Scientist: The target is a GIY-YIG domain-containing protein from Halobacteria, possibly just one domain of it, and the binder is a nanobody.

Target sequence: MPIAKNWSEAKKSHIKEKAPSKSGVYELKCFGELTYIGHSSDIQSRLLEHLSEKDPNYYRFETAGWLSSSKKMEDKHLTRYERKHGSLPAWNDNDTRAKR

Starting nanobody: QVQLVESGGGLVQTGGSLRLSCAASGRTSNIYYMGWFRQAPGKEREFVSSIAVVDGRTFYANSVKGRFTISRDNAKNTVYLQMNSLKAEDTAVYYCAAMRAIGKTRRGPLFKAYWGQGTQVTVSS

Computed backbone of the complex, before any changes:
């Protein structure tokens, strides 16, 4: 299961109010499909960029805890999505998981 | 630019059916999704159903699964929403929407959503 939170409407005012300027992982939903999974050191700023470029309908996020990294969180969610669906989300152009 | 024109709304009794249509015209190349959202008075607009243009995958909000069916006529750039077993909570203005790729940035594709004017669906007991 991806992020265990309700989806929020992807509007500028909602993102500024609800999304933190903190590290973490986020997901975008467009037309009912989870289309993108990403990470950022500043979730709010990154979501505002995506809003202007992808015009998503919904978003959700999970902040990194004190013992976790947003990149590791993103890799986990991408792997779970791929196992469930057989491919990465439609808008994830590159597989960003580390080549460990 | 994309123009979306909805039709088929109206008044229907609980348990009844309606079929909505939405025709896309203008710059219809590179449309990735077409679908439906709805907005009841005093509520946020919410996703209802969509179809991915390239491969025909369909998506539904949980509240409408099993009752609504989306389909598309590729030759006409038209999507249909068959709404069965209608309930009072389905009363809303239904908006057709399309997502189109309009460019590319270093961070990936640039998308834009386009919206129709809406059609009223009213379900009464």
């Amino acid at each position: 299961m991806p992020i265990a939170k309700n989806w929020s409407e992807a509007k500028k005012s909602h993102i500024k109010e609800k999304a933190p300027s903190k590290s973490g992982v986020y997901e975008l939903k467009c037309f009912g499909e989870l289309t993108y999974i990403g990470h950022s050191s500043d979730i709010q700023s990154r979501l505002l960029e995506h809003l202007s470029e992808k015009d998503p309908n919904y978003y959700r996020f999970e902040t990194a805890g004190w013992l976790s990294s947003s990149k590791k969180m993103e890799d986990k969610h991408l792997t779970r999505y791929e196992r469930k669906h057989g491919s990465l989300p439609a808008w994830n152009d590159n597989d960003t998981r580390a080549k460990r | 630019q994309v123009q979306l024109v909805e039709s088929g709304g109206g008044l229907v009794q609980t348990g009844g059916s309606l079929r909505l249509s939405c025709a896309a015209s203008g710059r219809t190349s590179n449309i990735y999704y077409m679908g439906w959202f709805r907005q009841a008075p005093g509520k946020e607009r919410e996703f209802v159903s969509s179809i991915a243009v390239v491969d025909g995958r369909t998506f539904y909000a949980n509240s409408v699964k099993g009752r609504f069916t989306i389909s598309r006529d590729n030759a006409k750039n038209t999507v249909y929403l068959q709404m069965n077993s209608l309930k009072a909570e389905d009363t809303a203005v239904y908006y057709c929407a399309a997502m189109r790729a309009i460019g590319k940035t270093r961070r990936g594709p640039l998308f834009k959503a386009y919206w129709g004017q809406g059609t009223q669906v009213t379900v009464s007991s």

Where is the site?

Colleague: It spans the target's F31–G32 loop, neighboring strand residues such as E33 and Y58, the stretch from E53 to D55, and W91. Numbering runs sequentially along each chain, without an antibody scheme. All structures and binding outcomes here are computed predictions, not experimental measurements.

Scientist: What does S50N+F59W do in CDR2?

Colleague: It ranks far worse than the starting design. Originally, S50 hydrogen-bonds to the backbone of target F31, while F59 lies against target G32 and E33. Both replacements are larger and may crowd that loop, but the variant has no reliable placement to confirm this.

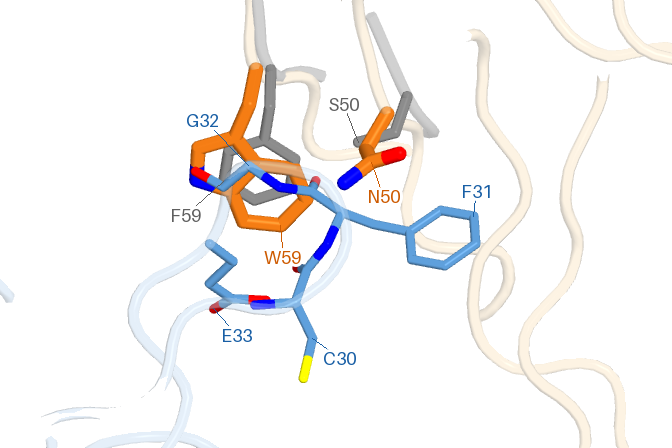
S50N+F59W overlaid on the earlier pose near target C30 to E33, with old side chains gray, new ones orange and target residues blue. The close-ups each come from a single predicted structure, whose polar contacts are dashed; the description keeps to bonds found in a majority of the models.

Scientist: And R57Y+A97V+P109H?

Colleague: Predicted affinity decreases sharply. In the starting design, CDR2's R57 forms a salt bridge with target E33; in CDR3, A97 rests against target F31 and P109 only grazes the target. The new arrangement is uncertain, but lost charge or valine's extra bulk could contribute.

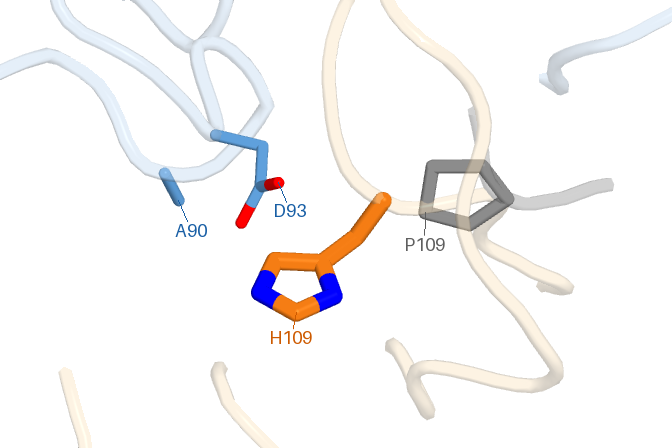
P109H with target A90 and D93.

Scientist: What about L110Y+K112Q in CDR3?

Colleague: It is a much poorer predicted binder. L110 leans on target E53, and K112 skims target D55. Tyrosine adds a rigid ring and glutamine removes a positive charge near these acids, though without a dependable structure the cause stays open.

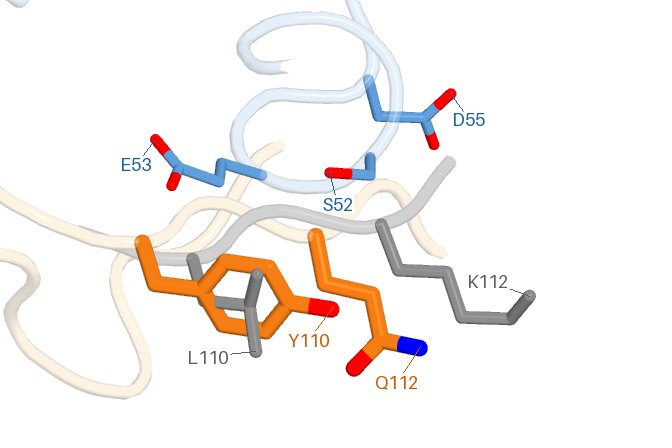
L110Y+K112Q with target S52, E53 and D55.

Scientist: How does S50N+F111L fare?

Colleague: It underperforms heavily in silico. CDR3's F111 makes a backbone-to-backbone hydrogen bond with target E53 and nestles against target K54 and W91. Leucine might cover that surface less well, and asparagine might disturb the bond to target F31, but neither can be placed with confidence.

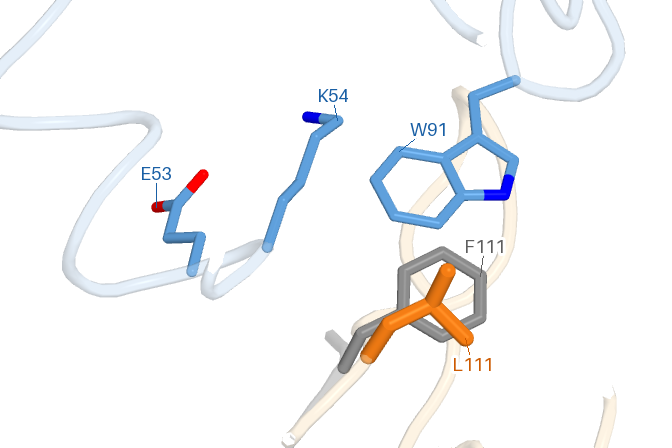
F111L overlaid on the earlier pose, with target E53, K54 and W91.

Scientist: And S50T+F111Y, at the same positions?

Colleague: This also ranks far worse. Threonine adds a methyl beside target F31, and tyrosine adds a hydroxyl to the ring by target K54 and W91. No trustworthy arrangement emerges, and this pair alone cannot separate their effects.

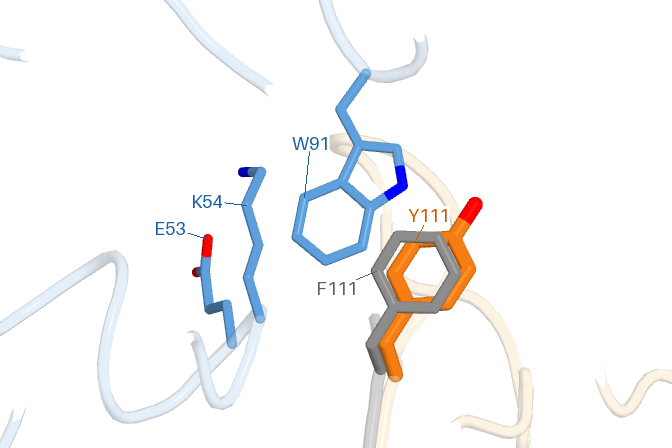
F111Y overlaid on the earlier pose, with target E53, K54 and W91.

Scientist: What happens with G35V+F59L?

Colleague: Predicted affinity decreases greatly. CDR1's G35 sits at the edge of target F31, where valine may lack room, and leucine removes the flat ring covering target G32 and E33. The new contacts are unresolved.

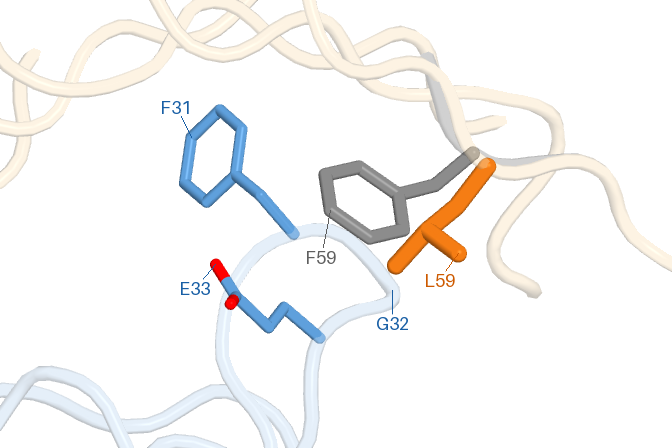
F59L overlaid on the earlier pose, with target F31, G32 and E33.

Scientist: How about Y33S+A98L+L110M?

Colleague: It ranks about the same, so the starting design remains the current lead. In CDR1, serine keeps Y33's contact with target F31 but loses its packing and hydrogen bond with target E33. Binder Y32 now bonds to that glutamate, perhaps compensating. Position 98 stays peripheral, and M110 meets target E53 as leucine does. Elsewhere, binder T105 gains a hydrogen bond to target E53, while binder E44 loses its salt bridge to target K11.

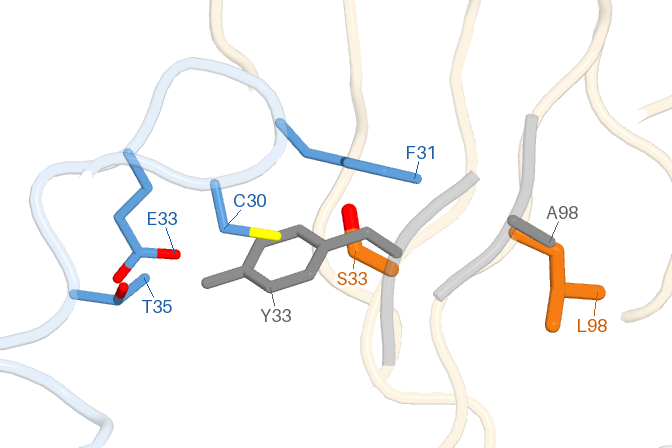
Y33S+A98L with target C30, F31, E33 and T35.

Scientist: What does A52R+F111Y do?

Colleague: It outperforms the starting design in silico and becomes the current lead. CDR2's A52 has no steady contact, whereas arginine reaches target E33 and takes over the salt bridge from binder R57. The bridge from binder E44 to target K11 also disappears. Y111 keeps phenylalanine's contacts with target E53, K54 and W91.

Position 52 may offer a better approach to the glutamate, though neither mutation is isolated. Since tyrosine is acceptable here, suspicion in S50T+F111Y shifts toward threonine.

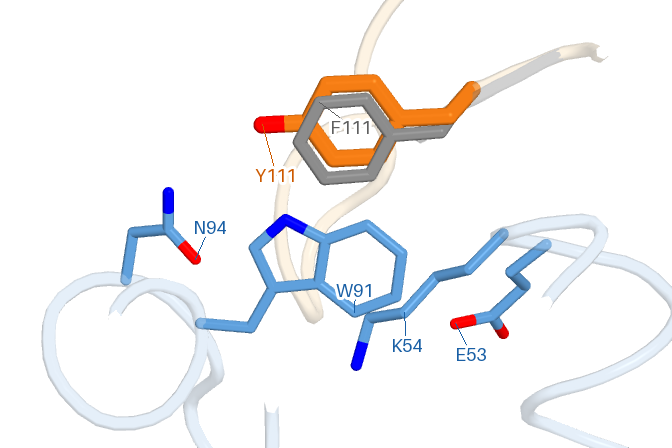
F111Y with target E53, K54, W91 and N94.

Scientist: From that lead, what about Y32W+R107E+A113P?

Colleague: It ranks far worse. In the lead, Y32 brushes target A90 and W91, while CDR3's R107 pairs with target E53 and A113 hydrogen-bonds through its backbone to target D55. The variant's placement is unreliable, but glutamate could repel the acidic patch, and proline has no backbone NH to donate.

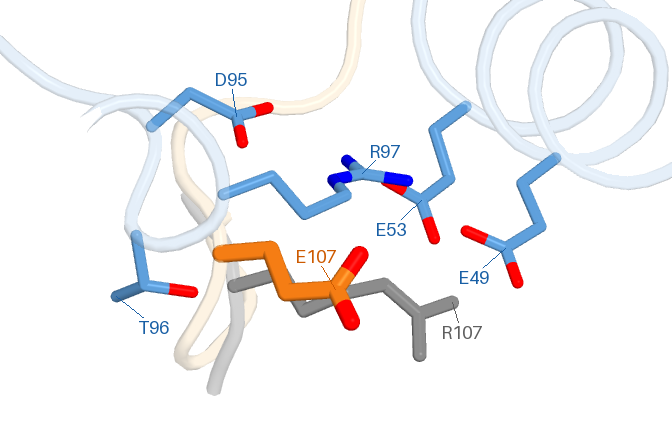
R107E overlaid on the earlier pose, with target E49, E53, T96 and R97.

Scientist: And Y32F+F59M+G108F?

Colleague: It is a far poorer predicted binder. F32 settles against target A90 and W91, and CDR3's F108 against target H50 and E53. However, M59 keeps only target G32, binder F47 loses its backbone hydrogen bond with target Y58, and binder Y33 and M99 leave target C30. Added packing at the rim apparently cannot offset a disturbed center.

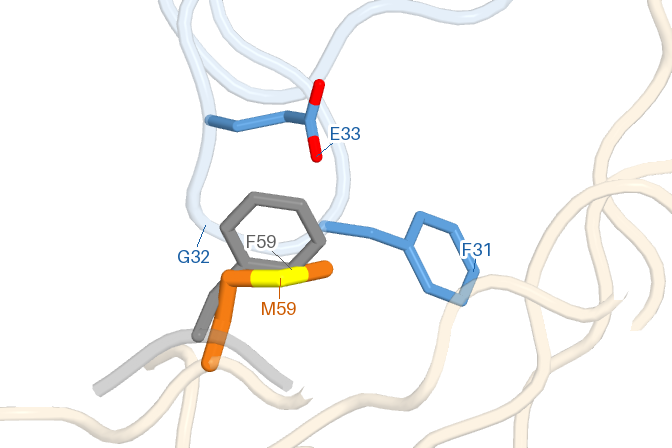
F59M with target F31, G32 and E33.

Scientist: How does S50F+A97D+R106Q compare?

Colleague: Predicted affinity decreases steeply. S50 and A97 both touch target F31, while CDR3's R106 hardly reaches target T96. Phenylalanine removes serine's bonding hydroxyl, and aspartate puts charge beside a hydrophobic ring. Either could hurt, though the resulting geometry is uncertain.

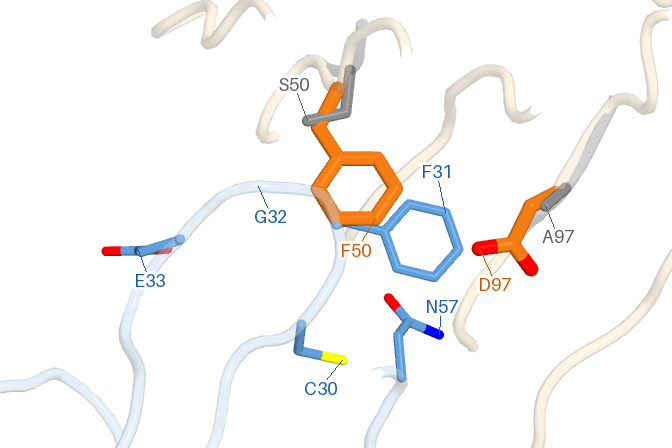
S50F+A97D overlaid on the earlier pose, with target C30 to E33 and N57.

Scientist: What comes of F59K+Y111E?

Colleague: It underperforms the current lead by a wide margin in silico. The rings against target G32 and E33, and against target K54 and W91, become flexible charged chains, and no convincing complex results. Nearby opposite charges seem insufficient to replace aromatic packing.

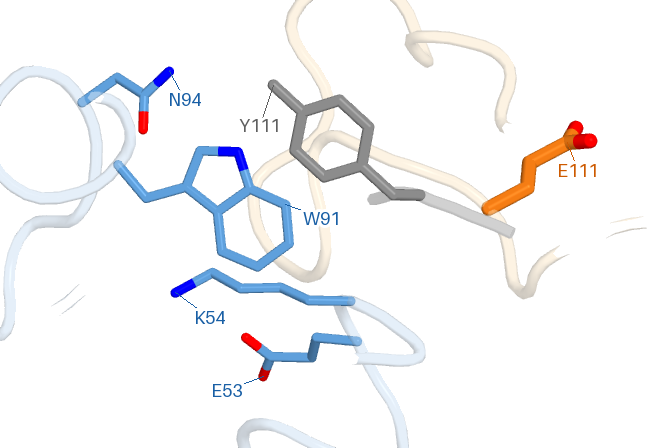
Y111E overlaid on the earlier pose, with target E53, K54, W91 and N94.

Scientist: And Y33A+R52Y+Y111F?

Colleague: This ranks much worse. It removes both Y33's hydrogen bond and R52's salt bridge to target E33. The new contacts are unclear, but those losses are likelier causes than the return to phenylalanine, which the starting design accommodates.

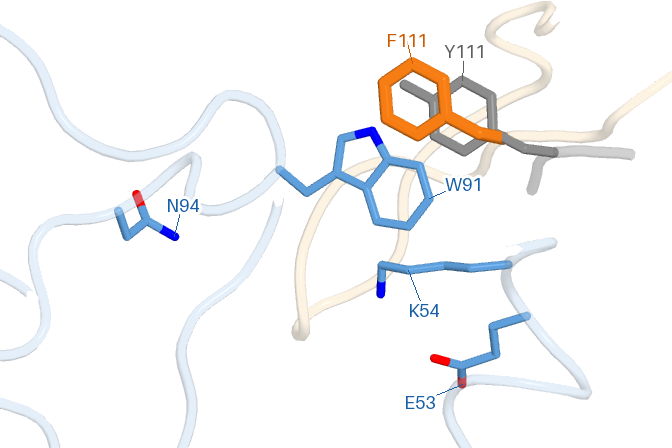
Y111F with target E53, K54, W91 and N94.

Scientist: What about Y32R+F59S?

Colleague: Predicted affinity shows a large decrease. Y32 is marginal in the lead, whereas F59 covers target G32 and E33, which little serine probably cannot do. With no settled structure, arginine's share is unknown.

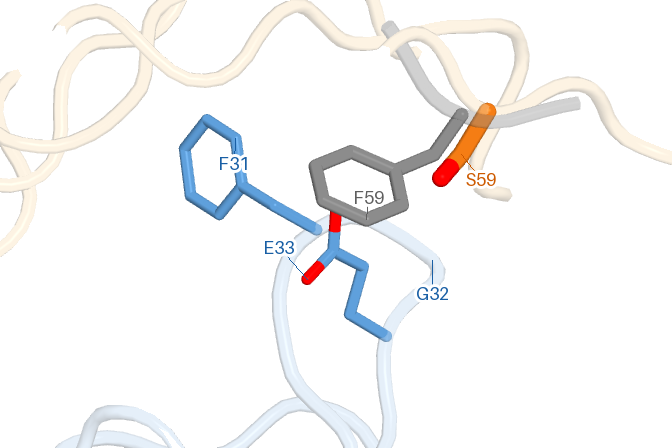
F59S with target F31, G32 and E33.

Scientist: How does M34L+M99H+A113T fare?

Colleague: It is a better predicted binder and becomes the current lead. In CDR3, H99 retains methionine's packing against target C30, F31 and W91 and adds hydrogen bonds to the backbone of target K54 and D55. T113 keeps the backbone bond to that aspartate, adds another through its hydroxyl, and touches target F31. CDR1's L34, like methionine, scarcely meets the target. Side chains that both pack and hydrogen-bond plausibly suit this border between aromatic and polar surfaces, although the gain belongs to the mutations jointly.

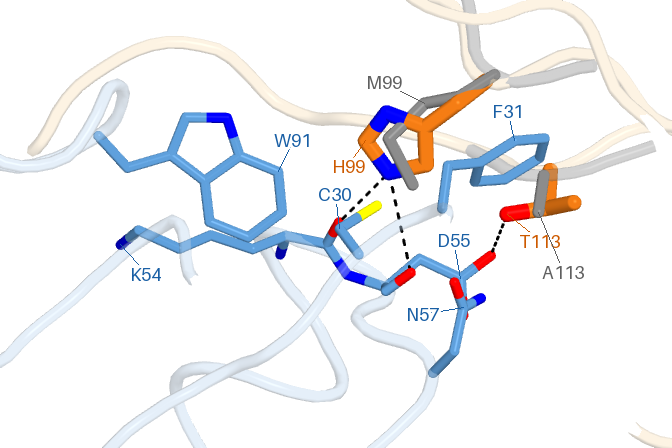
M99H+A113T with target C30, F31, K54, D55, N57 and W91.

Scientist: What does S50V+T105H+Y111Q do?

Colleague: It ranks far worse than the current lead. V50 still touches target F31 but cannot hydrogen-bond to its backbone. CDR3's H105 makes fuller contact with target E53 than threonine does, and Q111 keeps tyrosine's contacts while adding a hydrogen bond to target W91. Meanwhile, binder F59 leaves target G32 and E33, and H99 loses its bond to the backbone of target D55. These losses may outweigh the gains.

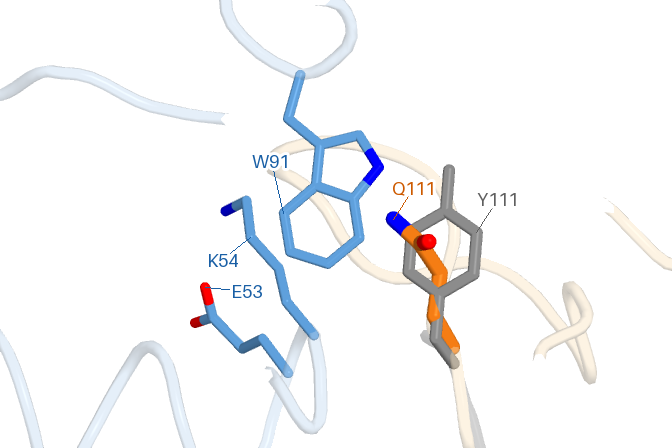
Y111Q with target E53, K54 and W91.

Scientist: Which design is best overall?

Colleague: The one carrying M34L+A52R+M99H+F111Y+A113T. It ranks far better than the start, with moderate confidence in its predicted interface.

Its sequence is: QVQLVESGGGLVQTGGSLRLSCAASGRTSNIYYLGWFRQAPGKEREFVSSIRVVDGRTFYANSVKGRFTISRDNAKNTVYLQMNSLKAEDTAVYYCAAHRAIGKTRRGPLYKTYWGQGTQVTVSS

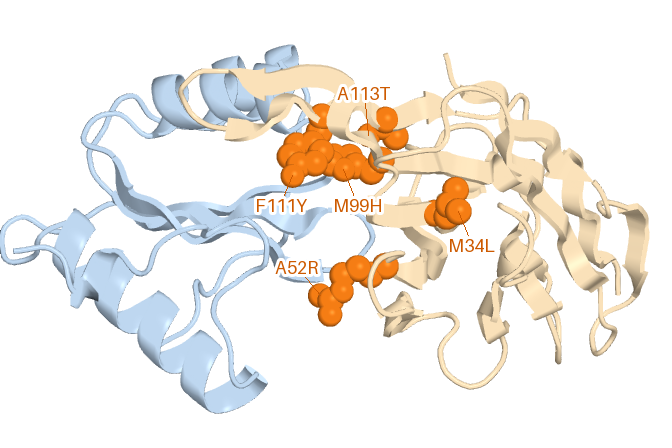
The final complex, with the target pale blue, the binder pale orange and side chains that differ from the start as orange spheres.

Scientist: What does this target want from a binder?

Colleague: The predictions favor enclosing target F31 with aromatics, namely binder Y33 and framework F37 and F47, alongside small residues at 35, 50 and 97. They favor binder S50 bonding to that loop's backbone, F59 covering target G32 and E33, and R52 pairing with the glutamate. Along target E53 to D55, they favor a positive residue at binder 107, an aromatic at 111, and side chains that both pack and hydrogen-bond, such as H99 and T113.

Because the mutations come in groups, individual preferences remain inferences. Still, the predictions argue against adding bulk at binder 35, 50 or 97, replacing F59, removing both Y33 and R52, putting proline at 113, or facing target E53 with acidic side chains.